Target: CDGSH iron-sulfur domain-containing protein, from the Terrabacteria group: MDNQIKINDNGPLAVNGDFQIMDSEGNEYPKKAKVYLCRCGLSNKKPFCDGSHKKGGFESSPRASE
Starting binder, an antibody Fv with a heavy chain (HC) and a light chain (LC), each numbered sequentially from its first residue: VH: QVQLQESGPGLVKPSETLSLTCTVSGGSSDNEQDYFGWIRQPPGKGLEWIGSISDLGVTNYNPSLKSRVTISVDTSKNQFSLKMNSMTAADTAVYYCAREILIFVEDGDDFYVIKKMYWGQGTLVTVSS VL: QSALTQPPSVSGAPGQRVAISCTGSSANTGPLDYFHWYQQLPRTAPKLLIYGDDKRYSGVPDRFSGSQSGTSASLVITGLQPEDEADYFCQSSYYGLGLMVFGTGTKVTVL

Every structure and every effect on binding described here is computed, not measured at the bench.

## Trial 1: HC position 55

The change is D to E at position 55 of HC, in CDR-H2. In the starting design, D55 forms a salt bridge with K32 of the target.

The change outperforms the starting design in silico, so E55 joins the template. E55 keeps the salt bridge and also packs against target K32. Nearby, HC S29 gains a hydrogen bond to K32 through its own backbone, while HC L56 loses its packing on that lysine. A likely reason is size: the longer acid keeps its charge and has more side chain to lay against the lysine.

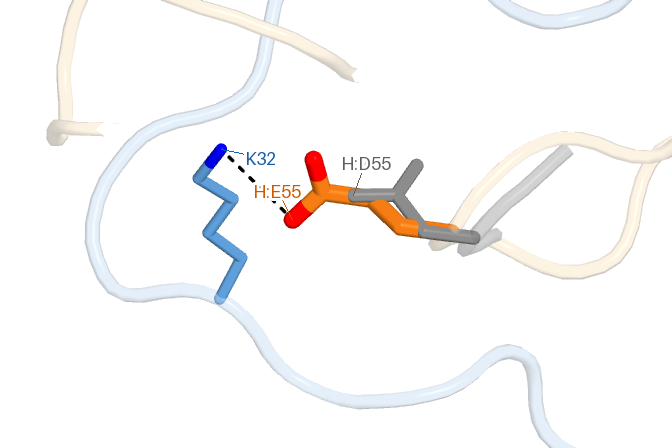
HC D to E at position 55, with target K32; the old side chain is gray, the new one orange and the target residue blue. Dashes in these pictures mark polar contacts in a single prediction; the discussion ignores those that don't recur across predictions.

## Trial 2: HC position 113 and LC position 34

Two changes are made together: V to L at position 113 of HC, in CDR-H3, and Y to R at position 34 of LC, in CDR-L1. V113 packs on target D50 and G51, and Y34 packs on target K55.

The pair is predicted to be severely damaging, and the template stays as it was. The model gives no reliable placement for the new complex, so there are no new contacts to interpret. One plausible contributor is charge, since R34 puts a positive side chain in a region holding target K54 and K55. The trial cannot separate that from the effect of L113.

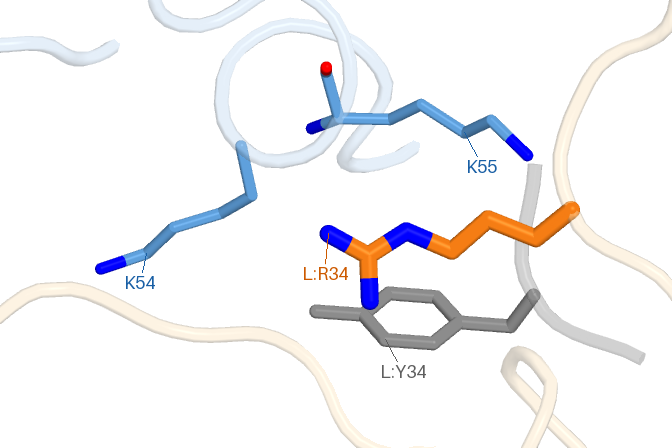
LC Y to R at position 34, with target K54 and K55.

## Trial 3: LC position 95

The change is Y to H at position 95 of LC, in CDR-L3. Y95 packs on target L42, S52, K55 and G56, and its side chain hydrogen-bonds to the backbone of G56.

The change is predicted to be harmless: it performs about as well as the template, which is kept. H95 packs only on L42. The loss of so many contacts without a predicted penalty suggests that the tyrosine's broad contact was worth less than it looked, though the contacts alone do not say why.

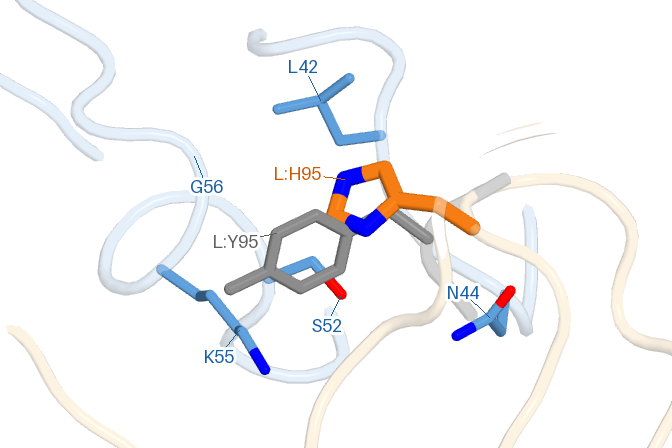
LC Y to H at position 95, with target L42, N44, S52, K55 and G56.

## Trial 4: LC position 95 again

The same tyrosine now changes from Y to L at position 95 of LC. The contacts at stake are those of the previous trial: packing on L42, S52, K55 and G56, and the hydrogen bond to the backbone of G56.

This one is predicted to be advantageous, and L95 enters the template. It still packs on L42, S52 and K55, but gives up G56 and the hydrogen bond. Probably a compact nonpolar side chain suits this patch, which includes L42, and does not need the tyrosine's polar group.

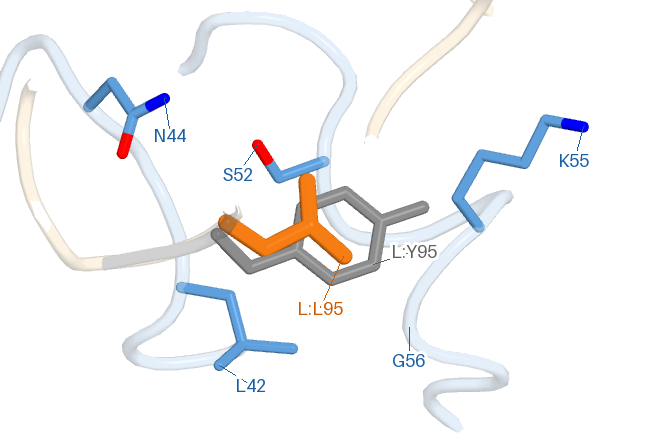
LC Y to L at position 95, with target L42, N44, S52, K55 and G56.

## Trial 5: HC position 110

The change is D to T at position 110 of HC, in CDR-H3. D110 makes a salt bridge with target K54.

The change underperforms in silico, and D110 is retained. T110 only grazes K54. The simplest inference is that threonine, having no charge, cannot replace the aspartate's attraction to the lysine.

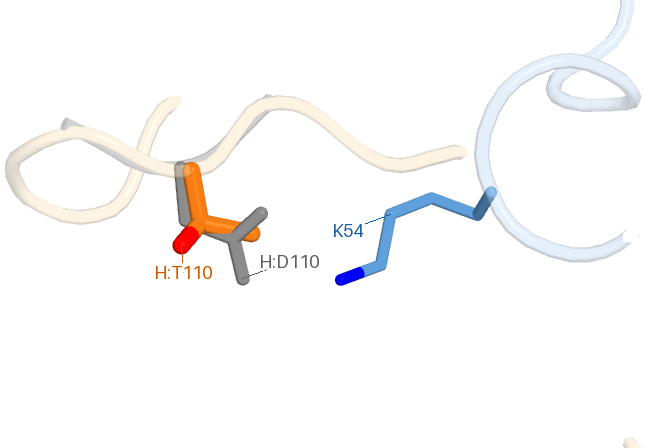
HC D to T at position 110, with target K54.

## Trial 6: HC position 29

The change is S to T at position 29 of HC, in CDR-H1. S29 hydrogen-bonds to target K32 through its backbone, so its side chain has no listed role.

A predicted loss follows, and S29 stays. T29 keeps the same backbone bond. Elsewhere, HC K115 loses its salt bridge, hydrogen bond and packing at target D50, while HC L56 gains packing on V35 and LC L32 gains packing on L42 and G56. The K115 losses fit the poorer result, but nothing at position 29 itself explains them.

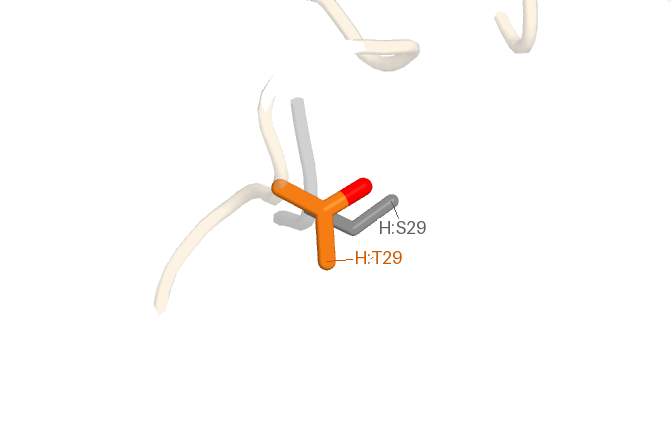
HC S to T at position 29; no target residue lies close enough to be drawn.

## Trial 7: LC position 98

The change is G to A at position 98 of LC, in CDR-L3. G98 hydrogen-bonds to target N44 through its backbone.

The change is predicted to be harmful, and the glycine remains. A98 loses that bond and makes only slight contact with N44 and K45. HC K115 also loses its salt bridge and hydrogen bond at D50, and HC V58 its packing on K45, despite new contacts from LC L32 and D33. Perhaps even one added methyl group is too much at this spot.

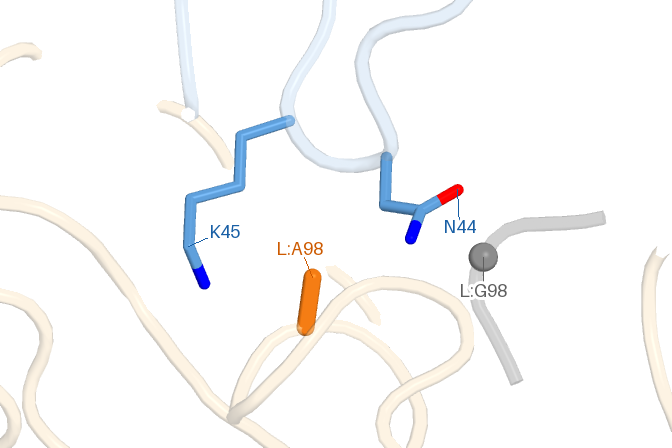
LC G to A at position 98, with target N44 and K45; the old binder is laid onto the new pose.

## Trial 8: HC position 32

The change is E to D at position 32 of HC, in CDR-H1. E32 hydrogen-bonds to target K32 through its backbone.

The predicted loss is large, and E32 stays in the template. D32 packs on K32 but no longer makes the backbone bond, and LC L95 loses its packing on L42. Both residues are acids, so charge alone cannot account for the result; the shorter side chain may fail to hold the loop in the same place.

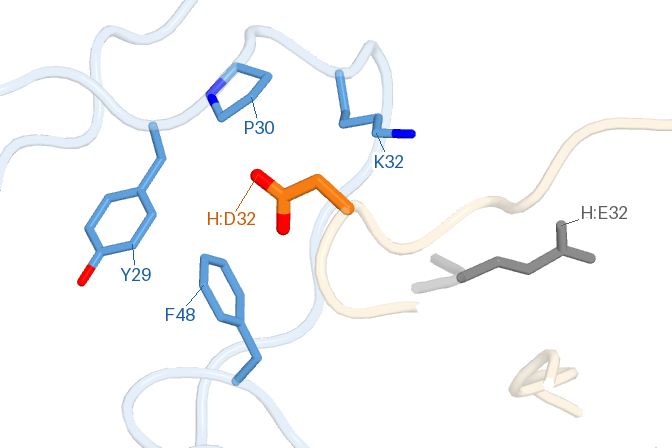
HC E to D at position 32, with target Y29, P30, K32 and F48; the old binder is laid onto the new pose.

## Trial 9: HC position 56

The change is L to Y at position 56 of HC, in CDR-H2. In the current template, L56 packs on target P30 and F48.

Despite a richer set of contacts, the change underperforms the template in silico, and L56 is kept. Y56 packs on Y29, P30, K32 and F48 and hydrogen-bonds to K32. In exchange, HC S29 loses its backbone bond to K32, and HC V58 its packing on K45 and F48. The larger side chain probably gains its contacts at its neighbors' expense.

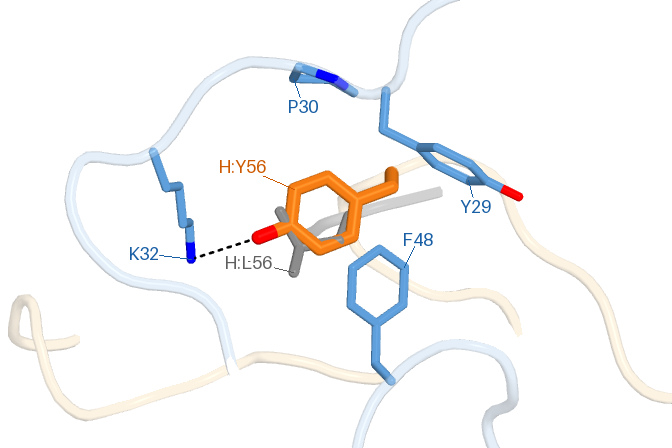
HC L to Y at position 56, with target Y29, P30, K32 and F48.

## Trial 10: HC position 102

The change is L to V at position 102 of HC, in CDR-H3. L102 packs on target K45 and D50.

This is predicted to be highly damaging, and L102 stays. V102 has little more than a passing contact with K45. Also gone are HC S29's backbone bond to K32, HC K115's packing on D50 and LC L95's packing on L42. Valine is nonpolar too, so the likely problem is its smaller size, which leaves the site underfilled.

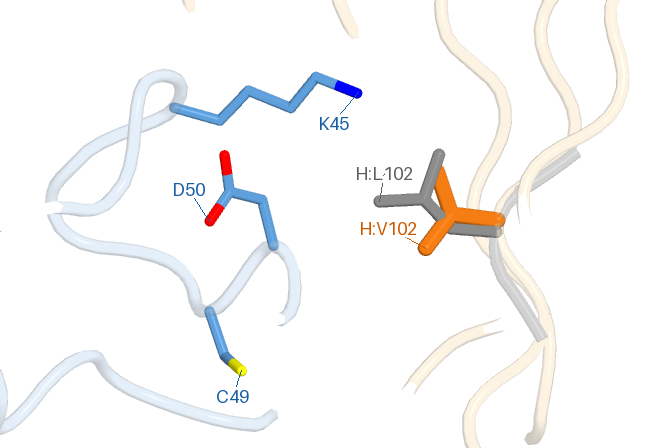
HC L to V at position 102, with target K45, C49 and D50.

## Trial 11: LC position 33

The change is D to S at position 33 of LC, in CDR-L1. D33 sits close to target D50, a pairing of like charges that looks unfavorable.

Even so, removing the charge is predicted to be harmful, and D33 remains. S33 gains a backbone hydrogen bond to K55, while HC K115 loses its packing and hydrogen bond at D50 and HC V58 its packing on K45. Those distant losses accompany the result, but the local contacts do not explain it.

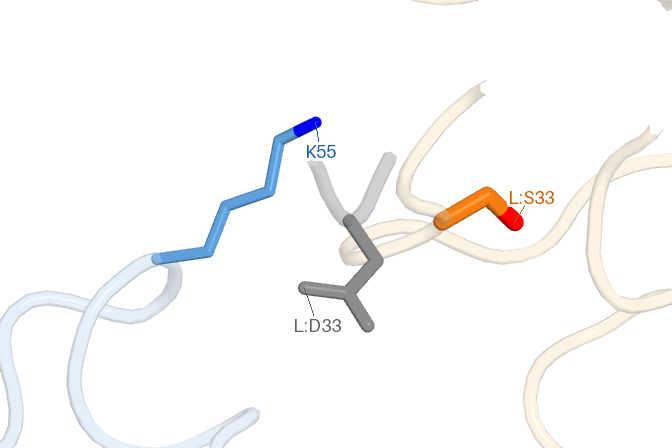
LC D to S at position 33, with target K55.

## Trial 12: LC position 93

The change is S to L at position 93 of LC, in CDR-L3. S93 makes only marginal contact with target N44.

The change is predicted to be tolerated, with no clear gain or loss, so the template keeps S93. L93 packs on N44, but LC Y94 loses its backbone bond to the same residue, and HC K115 its packing on D50. A nonpolar side chain against a polar asparagine probably offers little net benefit.

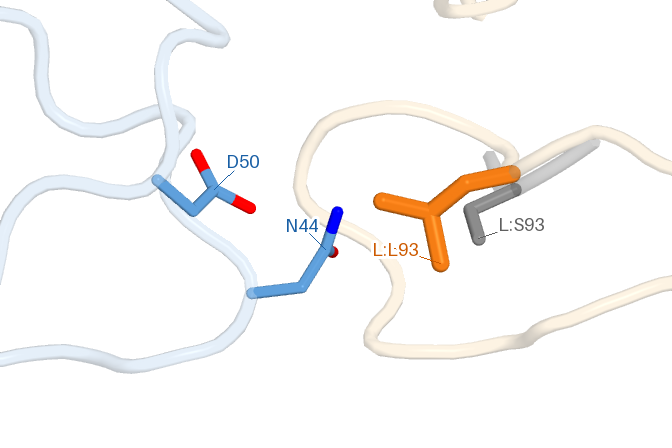
LC S to L at position 93, with target N44 and D50.

## Trial 13: HC position 55 and LC position 34

Two changes are paired: E to D at position 55 of HC, reversing the first trial, and Y to W at position 34 of LC. E55 forms a salt bridge with target K32, and Y34 packs on target K55.

Together they give a predicted loss, and neither is carried forward. D55 keeps the salt bridge and W34 still packs on K55, but HC S29 loses its backbone bond to K32 and LC L95 its packing on L42. The shorter acid may be to blame, in keeping with the first trial, but W34's share remains unknown.

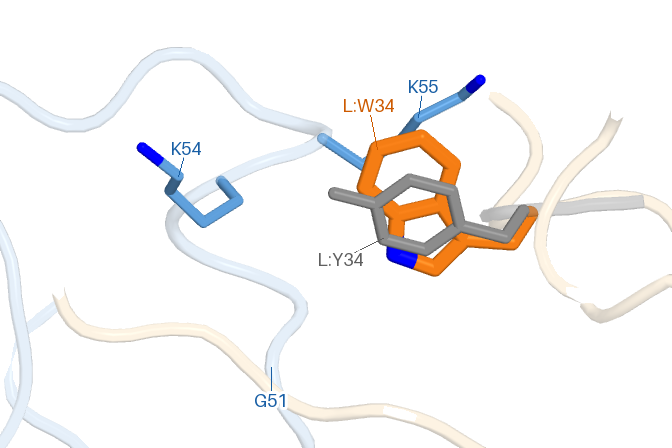
LC Y to W at position 34, with target G51, K54 and K55.

## Trial 14: HC position 35 and LC position 93

Two changes again: Y to D at position 35 of HC, in CDR-H1, and S to D at position 93 of LC. Y35 packs on target K45, while S93 has only marginal contact with N44.

The pair is predicted to be helpful, and both D35 and D93 enter the template. D35 packs on K45 and adds a salt bridge to it, although HC E100 loses its own salt bridge with that lysine. D93 touches N44 no more than S93 did. An acid facing K45 is a plausible source of the gain, but no trial tests either change alone.

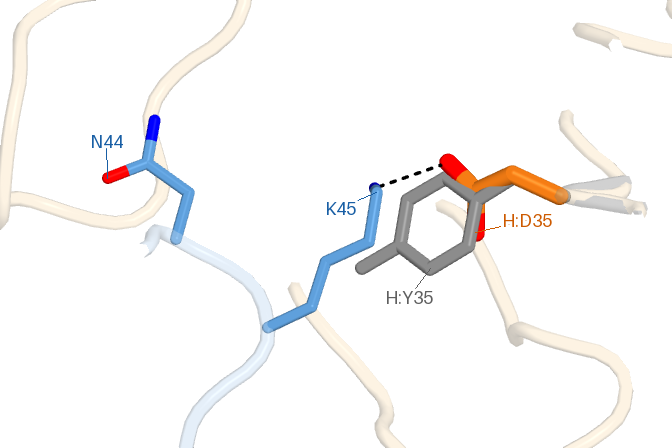
HC Y to D at position 35, with target N44 and K45.

## Trial 15: LC position 95 once more

The change is L to G at position 95 of LC. L95 packs on target S52 and K55.

The change is predicted to be damaging, and L95 holds its place. G95 has only faint contact with L42, N44 and S52. Glycine has no side chain to pack, which probably accounts for the loss.

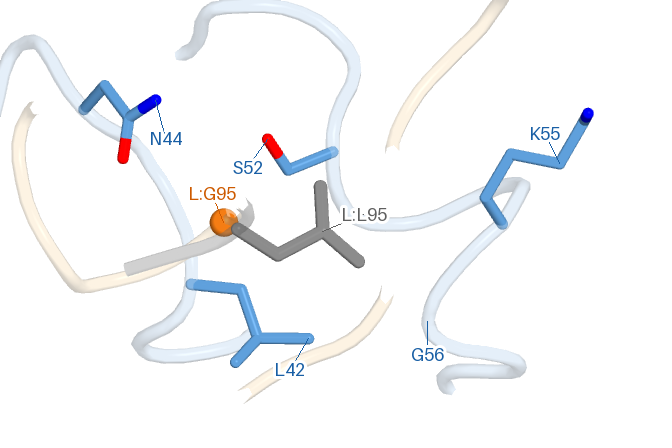
LC L to G at position 95, with target L42, N44, S52, K55 and G56.

## Trial 16: HC positions 104 and 110

Both changes lie in CDR-H3 of HC: F to M at position 104 and D to W at position 110. F104 packs on target Y36 and C49, and D110 makes a salt bridge with K54.

The pair underperforms in silico, so F104 and D110 both stay. M104 still packs on Y36 but not on C49, W110 barely meets K54, and HC E106 loses its salt bridge with K6. Losing the charge at 110 probably hurts, as it seemed to with threonine, but the share due to M104 cannot be separated.

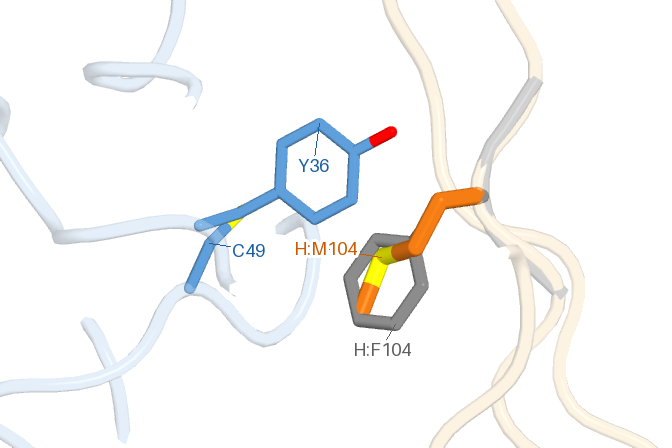
HC F to M at position 104, with target Y36 and C49.

## The final design

The best design is the template set in Trial 14. It carries D35 and E55 in HC, and D93 and L95 in LC, and it is predicted to be far better than the starting design.

Final binder, HC and LC: VH: QVQLQESGPGLVKPSETLSLTCTVSGGSSDNEQDDFGWIRQPPGKGLEWIGSISELGVTNYNPSLKSRVTISVDTSKNQFSLKMNSMTAADTAVYYCAREILIFVEDGDDFYVIKKMYWGQGTLVTVSS VL: QSALTQPPSVSGAPGQRVAISCTGSSANTGPLDYFHWYQQLPRTAPKLLIYGDDKRYSGVPDRFSGSQSGTSASLVITGLQPEDEADYFCQSDYLGLGLMVFGTGTKVTVL

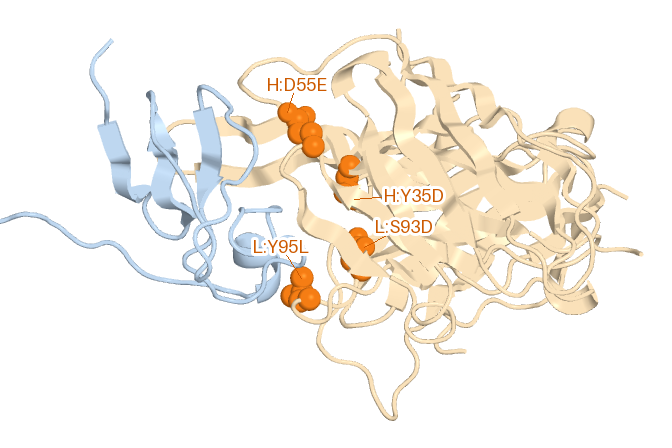
The whole final complex, target pale blue and binder pale orange, with the side chains that differ from the start as orange spheres.

## What this target wants from a binder

The predictions favor acids facing the target's many lysines. In HC, E55 pairs with K32, D110 with K54 and, with some doubt because it arrived alongside LC D93, D35 with K45. Length matters as well as charge: E is preferred to D at HC 32 and, it seems, at HC 55.

Between the charges, the interface calls for nonpolar side chains of the right size. Leucine is favored at HC 102 over the smaller valine, and at HC 56 over the larger tyrosine. At LC 95, leucine is preferred to tyrosine and glycine, with histidine only matching tyrosine. F104 in HC is worth keeping, though it was tested only in company.

Some positions seem to need what they already have: G98 and D33 in LC, and S29 in HC. Changes to LC Y34 and HC V113 appeared only in losing pairs, so caution there is reasonable but unproven.

The predictions advise against removing an acid that meets a lysine, and against adding bulk where neighbors already pack well. Placing a positive charge near K54 and K55 is also a doubtful choice on general grounds. Counting contacts is not enough: tyrosine at HC 56 gained several and still lost, while leucine at LC 95 gave some up and won.